The target is a YbjN domain-containing protein from Hyphomonas sp., possibly a single domain of it. The site considered here spans several strands, their neighbouring loops and a helical stretch near the C-terminus. The binder is a 118-residue nanobody.

Target sequence: MRCFAVIGLVLSASFPAAAEPVSMMSAKQALADAGADGVALAYNDGSPVISGTMDETPFEALLSGCGGTDLTCTRVQLQACFALPGQSRIEALEFVNDWNGGNRLTIAAAQDDWLGQSACLKYVDDLEGMSRFGKDEIFLWRIELEDFRQAVADMAPQAVTADRLDSGGP

Starting nanobody: EVQLVESGGGLVQPGGSLRLSCAASGYISGIYLMGWYRQAPGKGREFVAAIDNFGILWYADSVKGRFTISRDNSKNTVYLQMNSLRAEDTAVYYCAAQRLGILSKSYWGQGTQVTVSS

Backbone model:
């Protein structure tokens, strides 16, 4: 009579401790606590967004998939856009491609606007199951945003003070 | 919504100067770019100058060295100092602003007339 002792070691997938649920209000507070200035709920054609500045750079946060009694959300997207006036579409595309190829945790996209080309830095976090929108994620955004701002400035070295100085053109 | 109000246009002789102002009001958080376009009679709208929220400045070649854009963030106001004006600078000057966001938006003022004539 063979009794197989099945070793009943159920490998429970260890779930991390649940992070606090993310809502428009908790995301607004997390951004403010992480050092964003002027963080406010705002509306763009009736759609709510969180706006603010990080180190004087304007950005927006969109939370989506929000519902339930606590209005918790399943996604957050941070975005900041920079004008690239005088750059061709090819130059703008090469710029964002170089950014995206640089082992980044953000994604940049070039787009047309009324001034020609712009580049938008985006951070998207899918919050389902593991709601992780806190100071670590916002710190990453802050670092990536400053690096991106500097890369834009380096691409367009025509920055001048308020004084009347000739801009160096490409 | 953002409202842009231009002022400072007028009649000036060649070689003269004008200073245009554009005051922004309403929901201005997320405006990352402000600038000026102009449109002469029978022509398309032409880029003149822009300033971003980091103070990076952009000029059309036709105005470099003569025009200076600046911003006073405490007043949400952008200025265009136009010196050494020429007849070819005669146009309606429009203030423009660009908002960040998923639905990027452009805003335009009503325009202010600049006339350079003897």

All structures and outcomes here are computed predictions, untested by experiment. Numbering runs sequentially along each chain, with no antibody scheme. Each mutant is made from the current lead, the best design so far, and substitutions are always in the nanobody.

## Mutant 1: W58N

Following W58N in CDR2, how does the nanobody compare with the starting design? It is predicted to bind worse. Neither version can be placed reliably on the target, so contacts cannot explain why. The starting design remains the current lead.

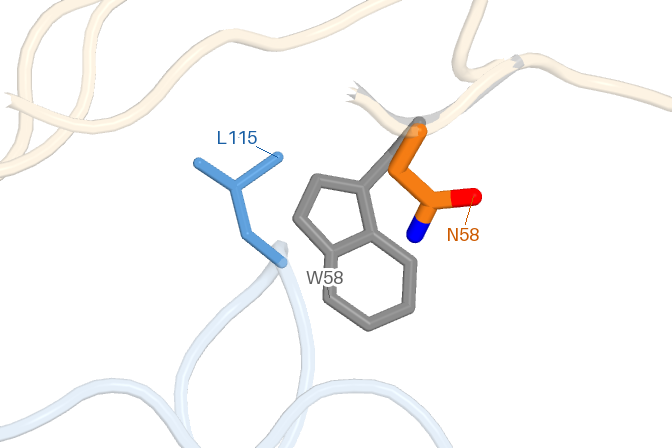
W58N with target L115, the old binder laid onto the new pose; close-ups show old side chains in gray, new ones in orange and target residues in blue. Here and below, any dashes link polar atoms that lie close in one sampled model; a bond that most other predictions lack is treated as absent in the text.

## Mutant 2: Y59H

What effect does Y59H in CDR2 have? The predicted effect is about neutral. H59 finds no consistent partner on the target, and the substitution is dropped.

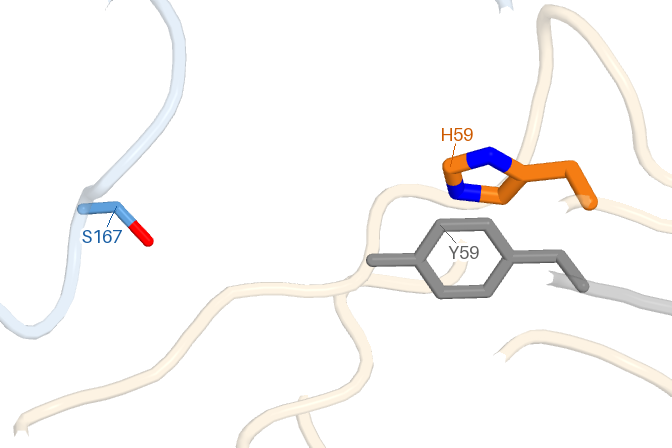
Y59H with target S167.

## Mutant 3: L33V+Q98L+L100V

Should L33V+Q98L+L100V be considered a gain-of-binding mutant? Yes, it gains predicted binding and becomes the current lead. A definite pose emerges: V33 in CDR1 rests on target A83, while L98 and V100 in CDR3 meet target L115 and C81, respectively. These nonpolar contacts may anchor the nanobody, but no single substitution can take the credit.

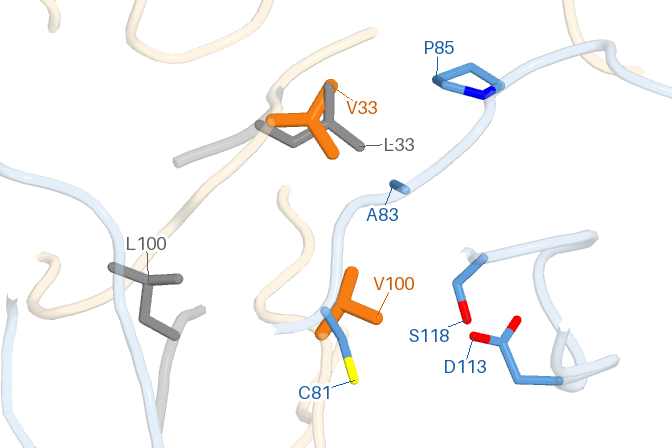
L100V and L33V with target C81, A83 and P85, the old binder laid onto the new pose.

## Mutant 4: Y32N

Is Y32N worse at binding than the current lead? No, it is predicted to be better, and it is kept. In CDR1, Y32 lies against target F82, whereas N32 hydrogen-bonds to the backbone of target C81. Binder F54 now meets F82, so the small amide plausibly secures the strand while making room for another ring.

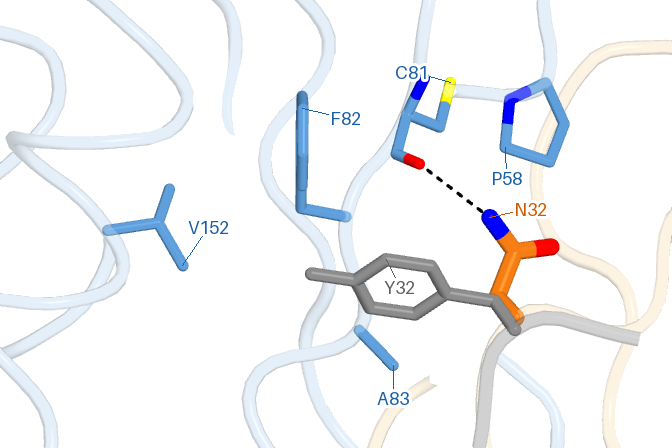
Y32N with target C81, F82 and A83.

## Mutant 5: G101Y

Is G101Y expected to enhance or reduce affinity? It is expected to reduce it sharply, so glycine stays. G101 in CDR3 only grazes target E60, Q79, C81 and D113, and with tyrosine the pose becomes uncertain. The loop may lack room for a ring, or need glycine's backbone freedom.

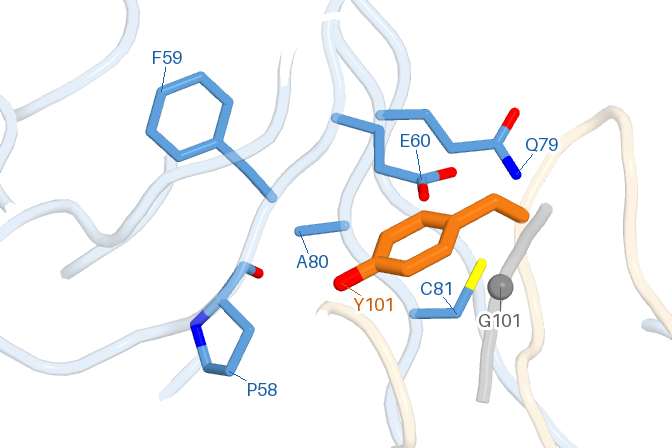
G101Y with target E60, Q79 and C81.

## Mutant 6: W58L

In deciding what to keep, should we expect W58L to bind worse than the current lead? Yes, far worse by prediction, so it is discarded. W58 covers target L84, P85, Q87 and A156, while the mutant has no reliable placement. Leucine is hydrophobic too, but probably too small to span this patch.

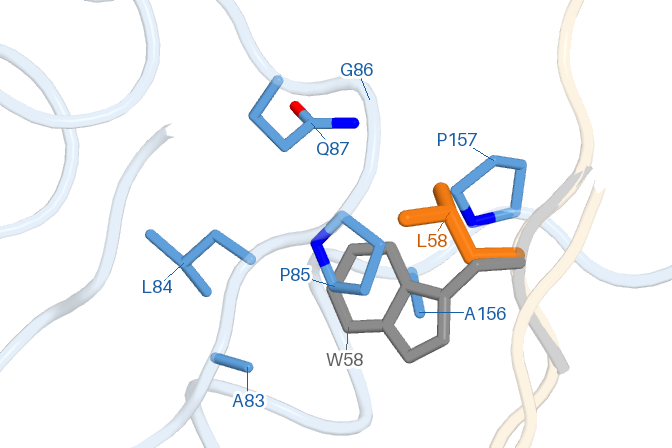
W58L laid onto the earlier pose, with target L84, P85, Q87 and A156.

## Mutant 7: S106T

How does binding compare after S106T in CDR3? It is modelled as weaker, and serine stays. S106 sits against target W114, which T106 hardly reaches, and binder V33 loses its contact with target A83. The added methyl may disturb a close fit.

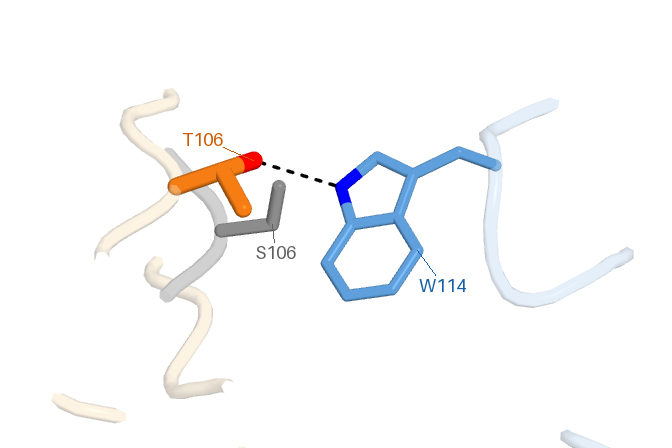
S106T with target W114.

## Mutant 8: L57T+S106M

How would you characterise the effect of L57T+S106M? It is strongly unfavourable for predicted binding, and neither is kept. In the current lead, L57 in CDR2 contacts target A162 and L165, and S106 contacts target W114; the mutant cannot be positioned with confidence. Lost nonpolar contact, crowding at W114, or both could be responsible.

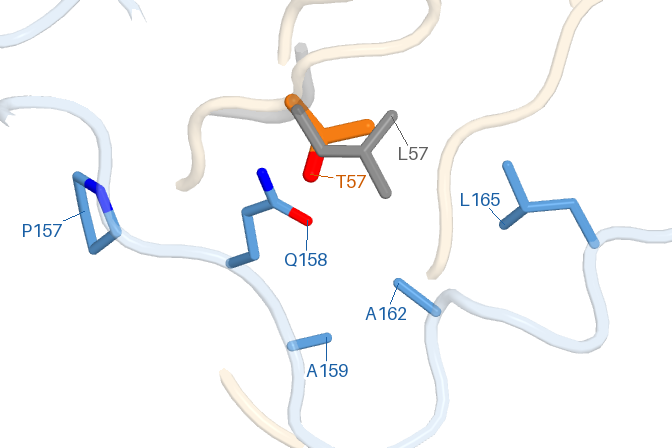
L57T laid onto the earlier pose, with target A159, A162 and L165.

## Mutant 9: V33L

Does V33L count as a gain of binding? Yes, predicted binding improves, and the original leucine returns to the current lead. Valine contacts target A83, while leucine also reaches P85. That reach apparently outweighs losing binder Y37's contact with target L115, binder A50's with P85, and binder I102's backbone hydrogen bond to target E60.

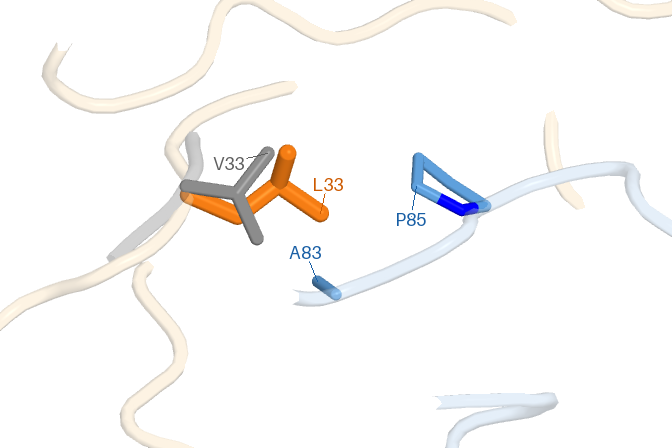
V33L with target A83 and P85.

## Mutant 10: L57D

Is L57D a poorer binder than the current lead? Yes, it is predicted to be poorer and is set aside. L57 now rests on target A159, whereas aspartate merely brushes A156, P157 and Q158. Binder I102 regains its bond to target E60, but N53 loses a hydrogen bond to target E56's backbone, and V100 leaves target F82. A charged group probably suits this nonpolar contact poorly.

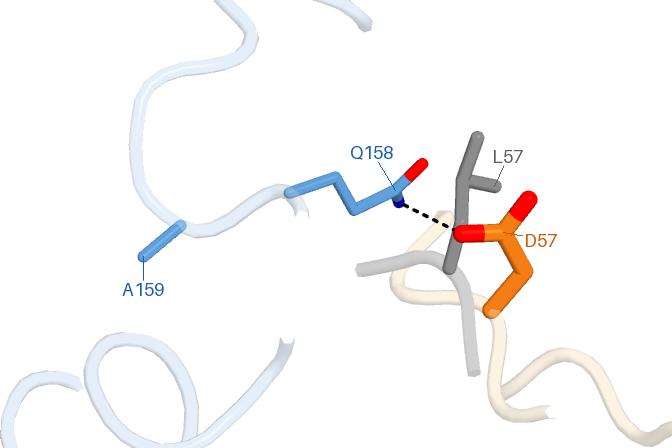
L57D with target Q158 and A159.

## Mutant 11: G30L+F54L+V100L

Would G30L+F54L+V100L raise or lower affinity? It is expected to raise it, and all three are carried forward. G30 skims target P58, while L30 settles on G52. L54 keeps the phenylalanine's contacts with target F82 and R149, exchanging E56 and T57 for V152. L100 retains target C81, F82 and A83 but gives up S118.

The pose also shifts. Binder I56 meets target V152, Y37 hydrogen-bonds to target L115's backbone, and I102's backbone bonds to target E60. Binder R99's salt bridge to E60 disappears, as do N53's bond to target E56 and W58's contact with V152. Better hydrophobic fit may explain the gain, though the individual contributions cannot be separated.

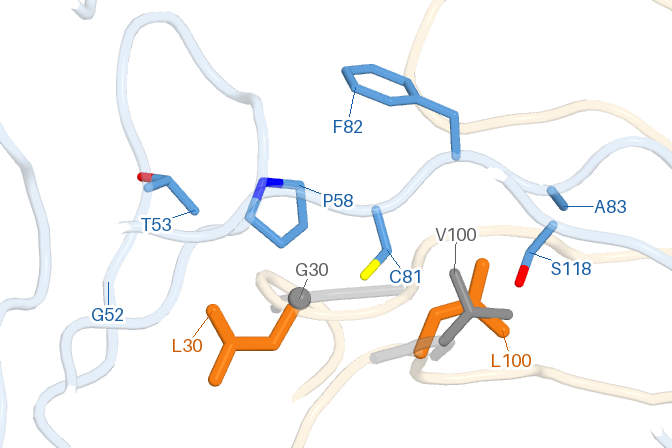
V100L and G30L with target G52, P58, C81, F82 and A83.

## Mutant 12: S29K+L57I+W58N

Should S29K+L57I+W58N bind worse than the current lead? Yes, it is predicted to, so it is not kept. Position 29 grazes target T53 and P58 either way, and position 57 loses its faint contacts. Of the tryptophan's target partners, N58 retains only P85, while binder L54 and I56 both leave target V152. The reduced packing is a likely cause.

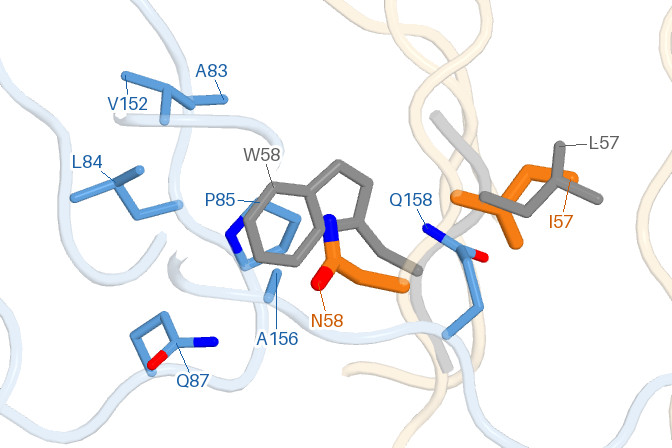
W58N and L57I with target P85, Q87, V152 and A156.

## Mutant 13: L57I

With L57I alone, how does the nanobody compare? Its computed binding is worse, and leucine stays. Light contacts with target Q158, V160 and L165 give way to equally light ones with A156, P157 and Q158, and binder L54 loses target V152. Branching nearer the backbone may nudge CDR2 out of place.

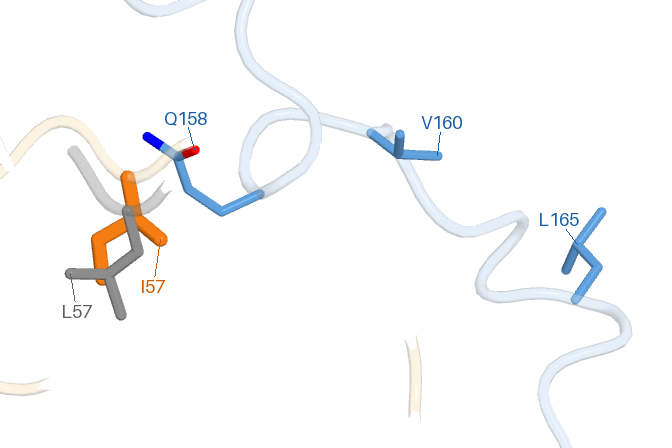
L57I with target Q158, V160 and L165.

## Mutant 14: S29N+L103E

What does S29N+L103E do to binding? Predicted binding suffers greatly, and the pair is rejected. Position 29 still skims target T53 and P58. In CDR3, L103 lies against target N44, V49 and E60, with a backbone hydrogen bond to E60; E103 instead sits near the negatively charged target D45.

The pose moves, and although binder G101 gains a backbone bond to target Q79, L30 and I102 lose target G52 and N44, respectively. Repulsion and lost packing at 103 are plausible causes, but L103E is not tested alone.

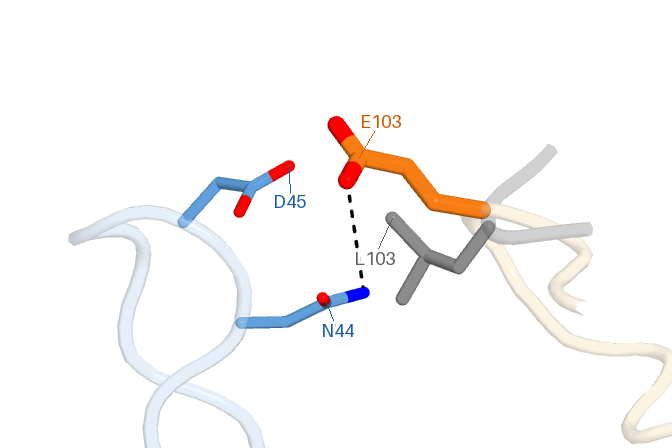
L103E with target N44 and D45, the old binder laid onto the new pose.

## Mutant 15: W58N

Is W58N alone a gain-of-binding substitution in the current lead? No, it loses predicted binding and is dropped. Asparagine holds target P85 but gives up L84, Q87 and A156. Binder L30 gains target P58, while framework F47 loses P85. As with leucine, the missing broad ring seems to be the problem.

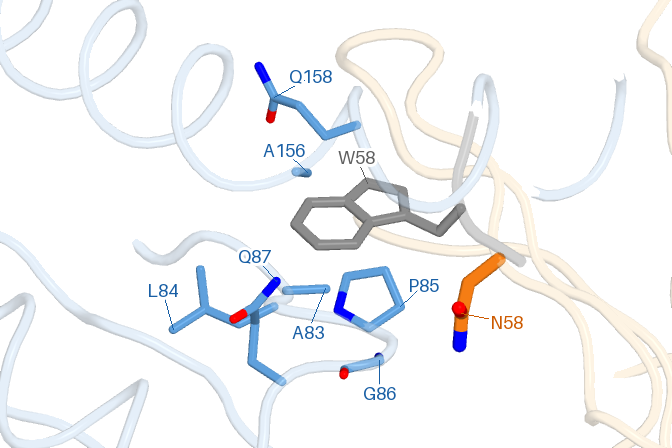
W58N with target L84, P85, Q87 and A156.

## Mutant 16: S29K+S104A

Does S29K+S104A bind less well than the current lead? No, it is modelled to bind better, and both are kept. K29 only brushes target T53 and P58, as serine does, and neither residue at 104 touches the target consistently. The contacts do not explain this gain.

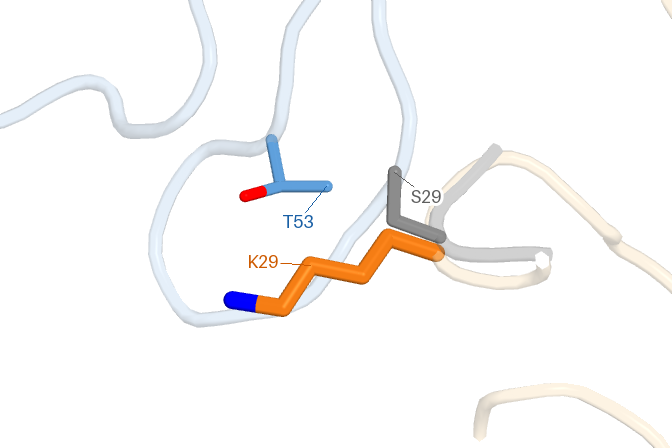
S29K with target T53.

## Mutant 17: N53F

Is N53F expected to strengthen or weaken affinity? It is expected to do neither, and the current lead stands. N53 in CDR2 contacts target P58, and phenylalanine adds T57 and F82. Binder L54 loses target V152, however, which may cancel the benefit.

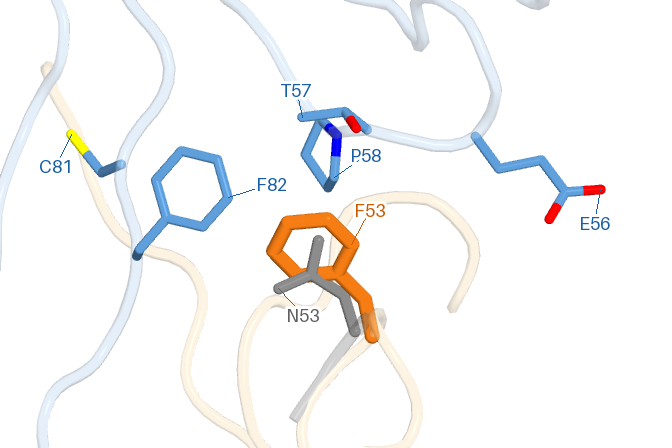
N53F with target T57, P58 and F82.

## What the predictions favour

The best design is mutant 16, which carries S29K+G30L+Y32N+F54L+Q98L+S104A relative to the start. It is predicted to bind far better than the starting nanobody, with a confidently modelled interface.

Final sequence: EVQLVESGGGLVQPGGSLRLSCAASGYIKLINLMGWYRQAPGKGREFVAAIDNLGILWYADSVKGRFTISRDNSKNTVYLQMNSLRAEDTAVYYCAALRLGILAKSYWGQGTQVTVSS

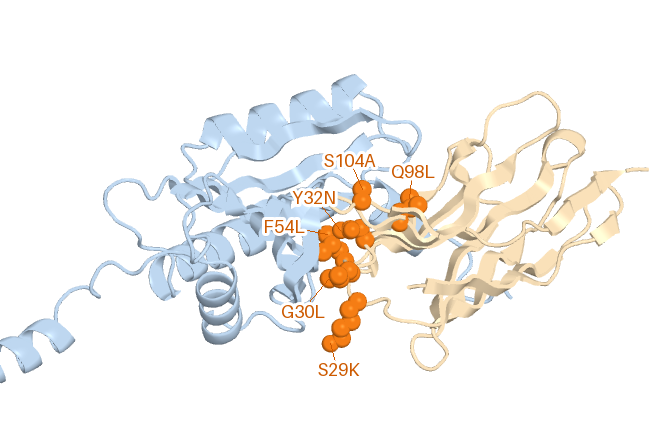
The final complex, with the target pale blue, the binder pale orange and side chains that differ from the start as orange spheres.

The predictions favour a largely hydrophobic surface centred on target C81 to P85. Binder leucines at 33, 54 and 100 cover this stretch, a small amide at 32 bonds to its backbone, and a broad tryptophan at 58 bridges to target A156. Around them, binder F47 meets target P85, L30 meets G52, I56 rests against V152, A153 and A156, and L98 and W108 cover the W114 and L115 patch. Aliphatic residues at binder 102 and 103 lie on the target's strands and make backbone hydrogen bonds to E60.

They also favour keeping binder L57, G101 and S106, along with the unexplained K29 and A104 pair. They argue against shrinking W58, placing a ring at 101, threonine at 106, aspartate or isoleucine at 57 and, less certainly, negative charge at 103 beside target D45.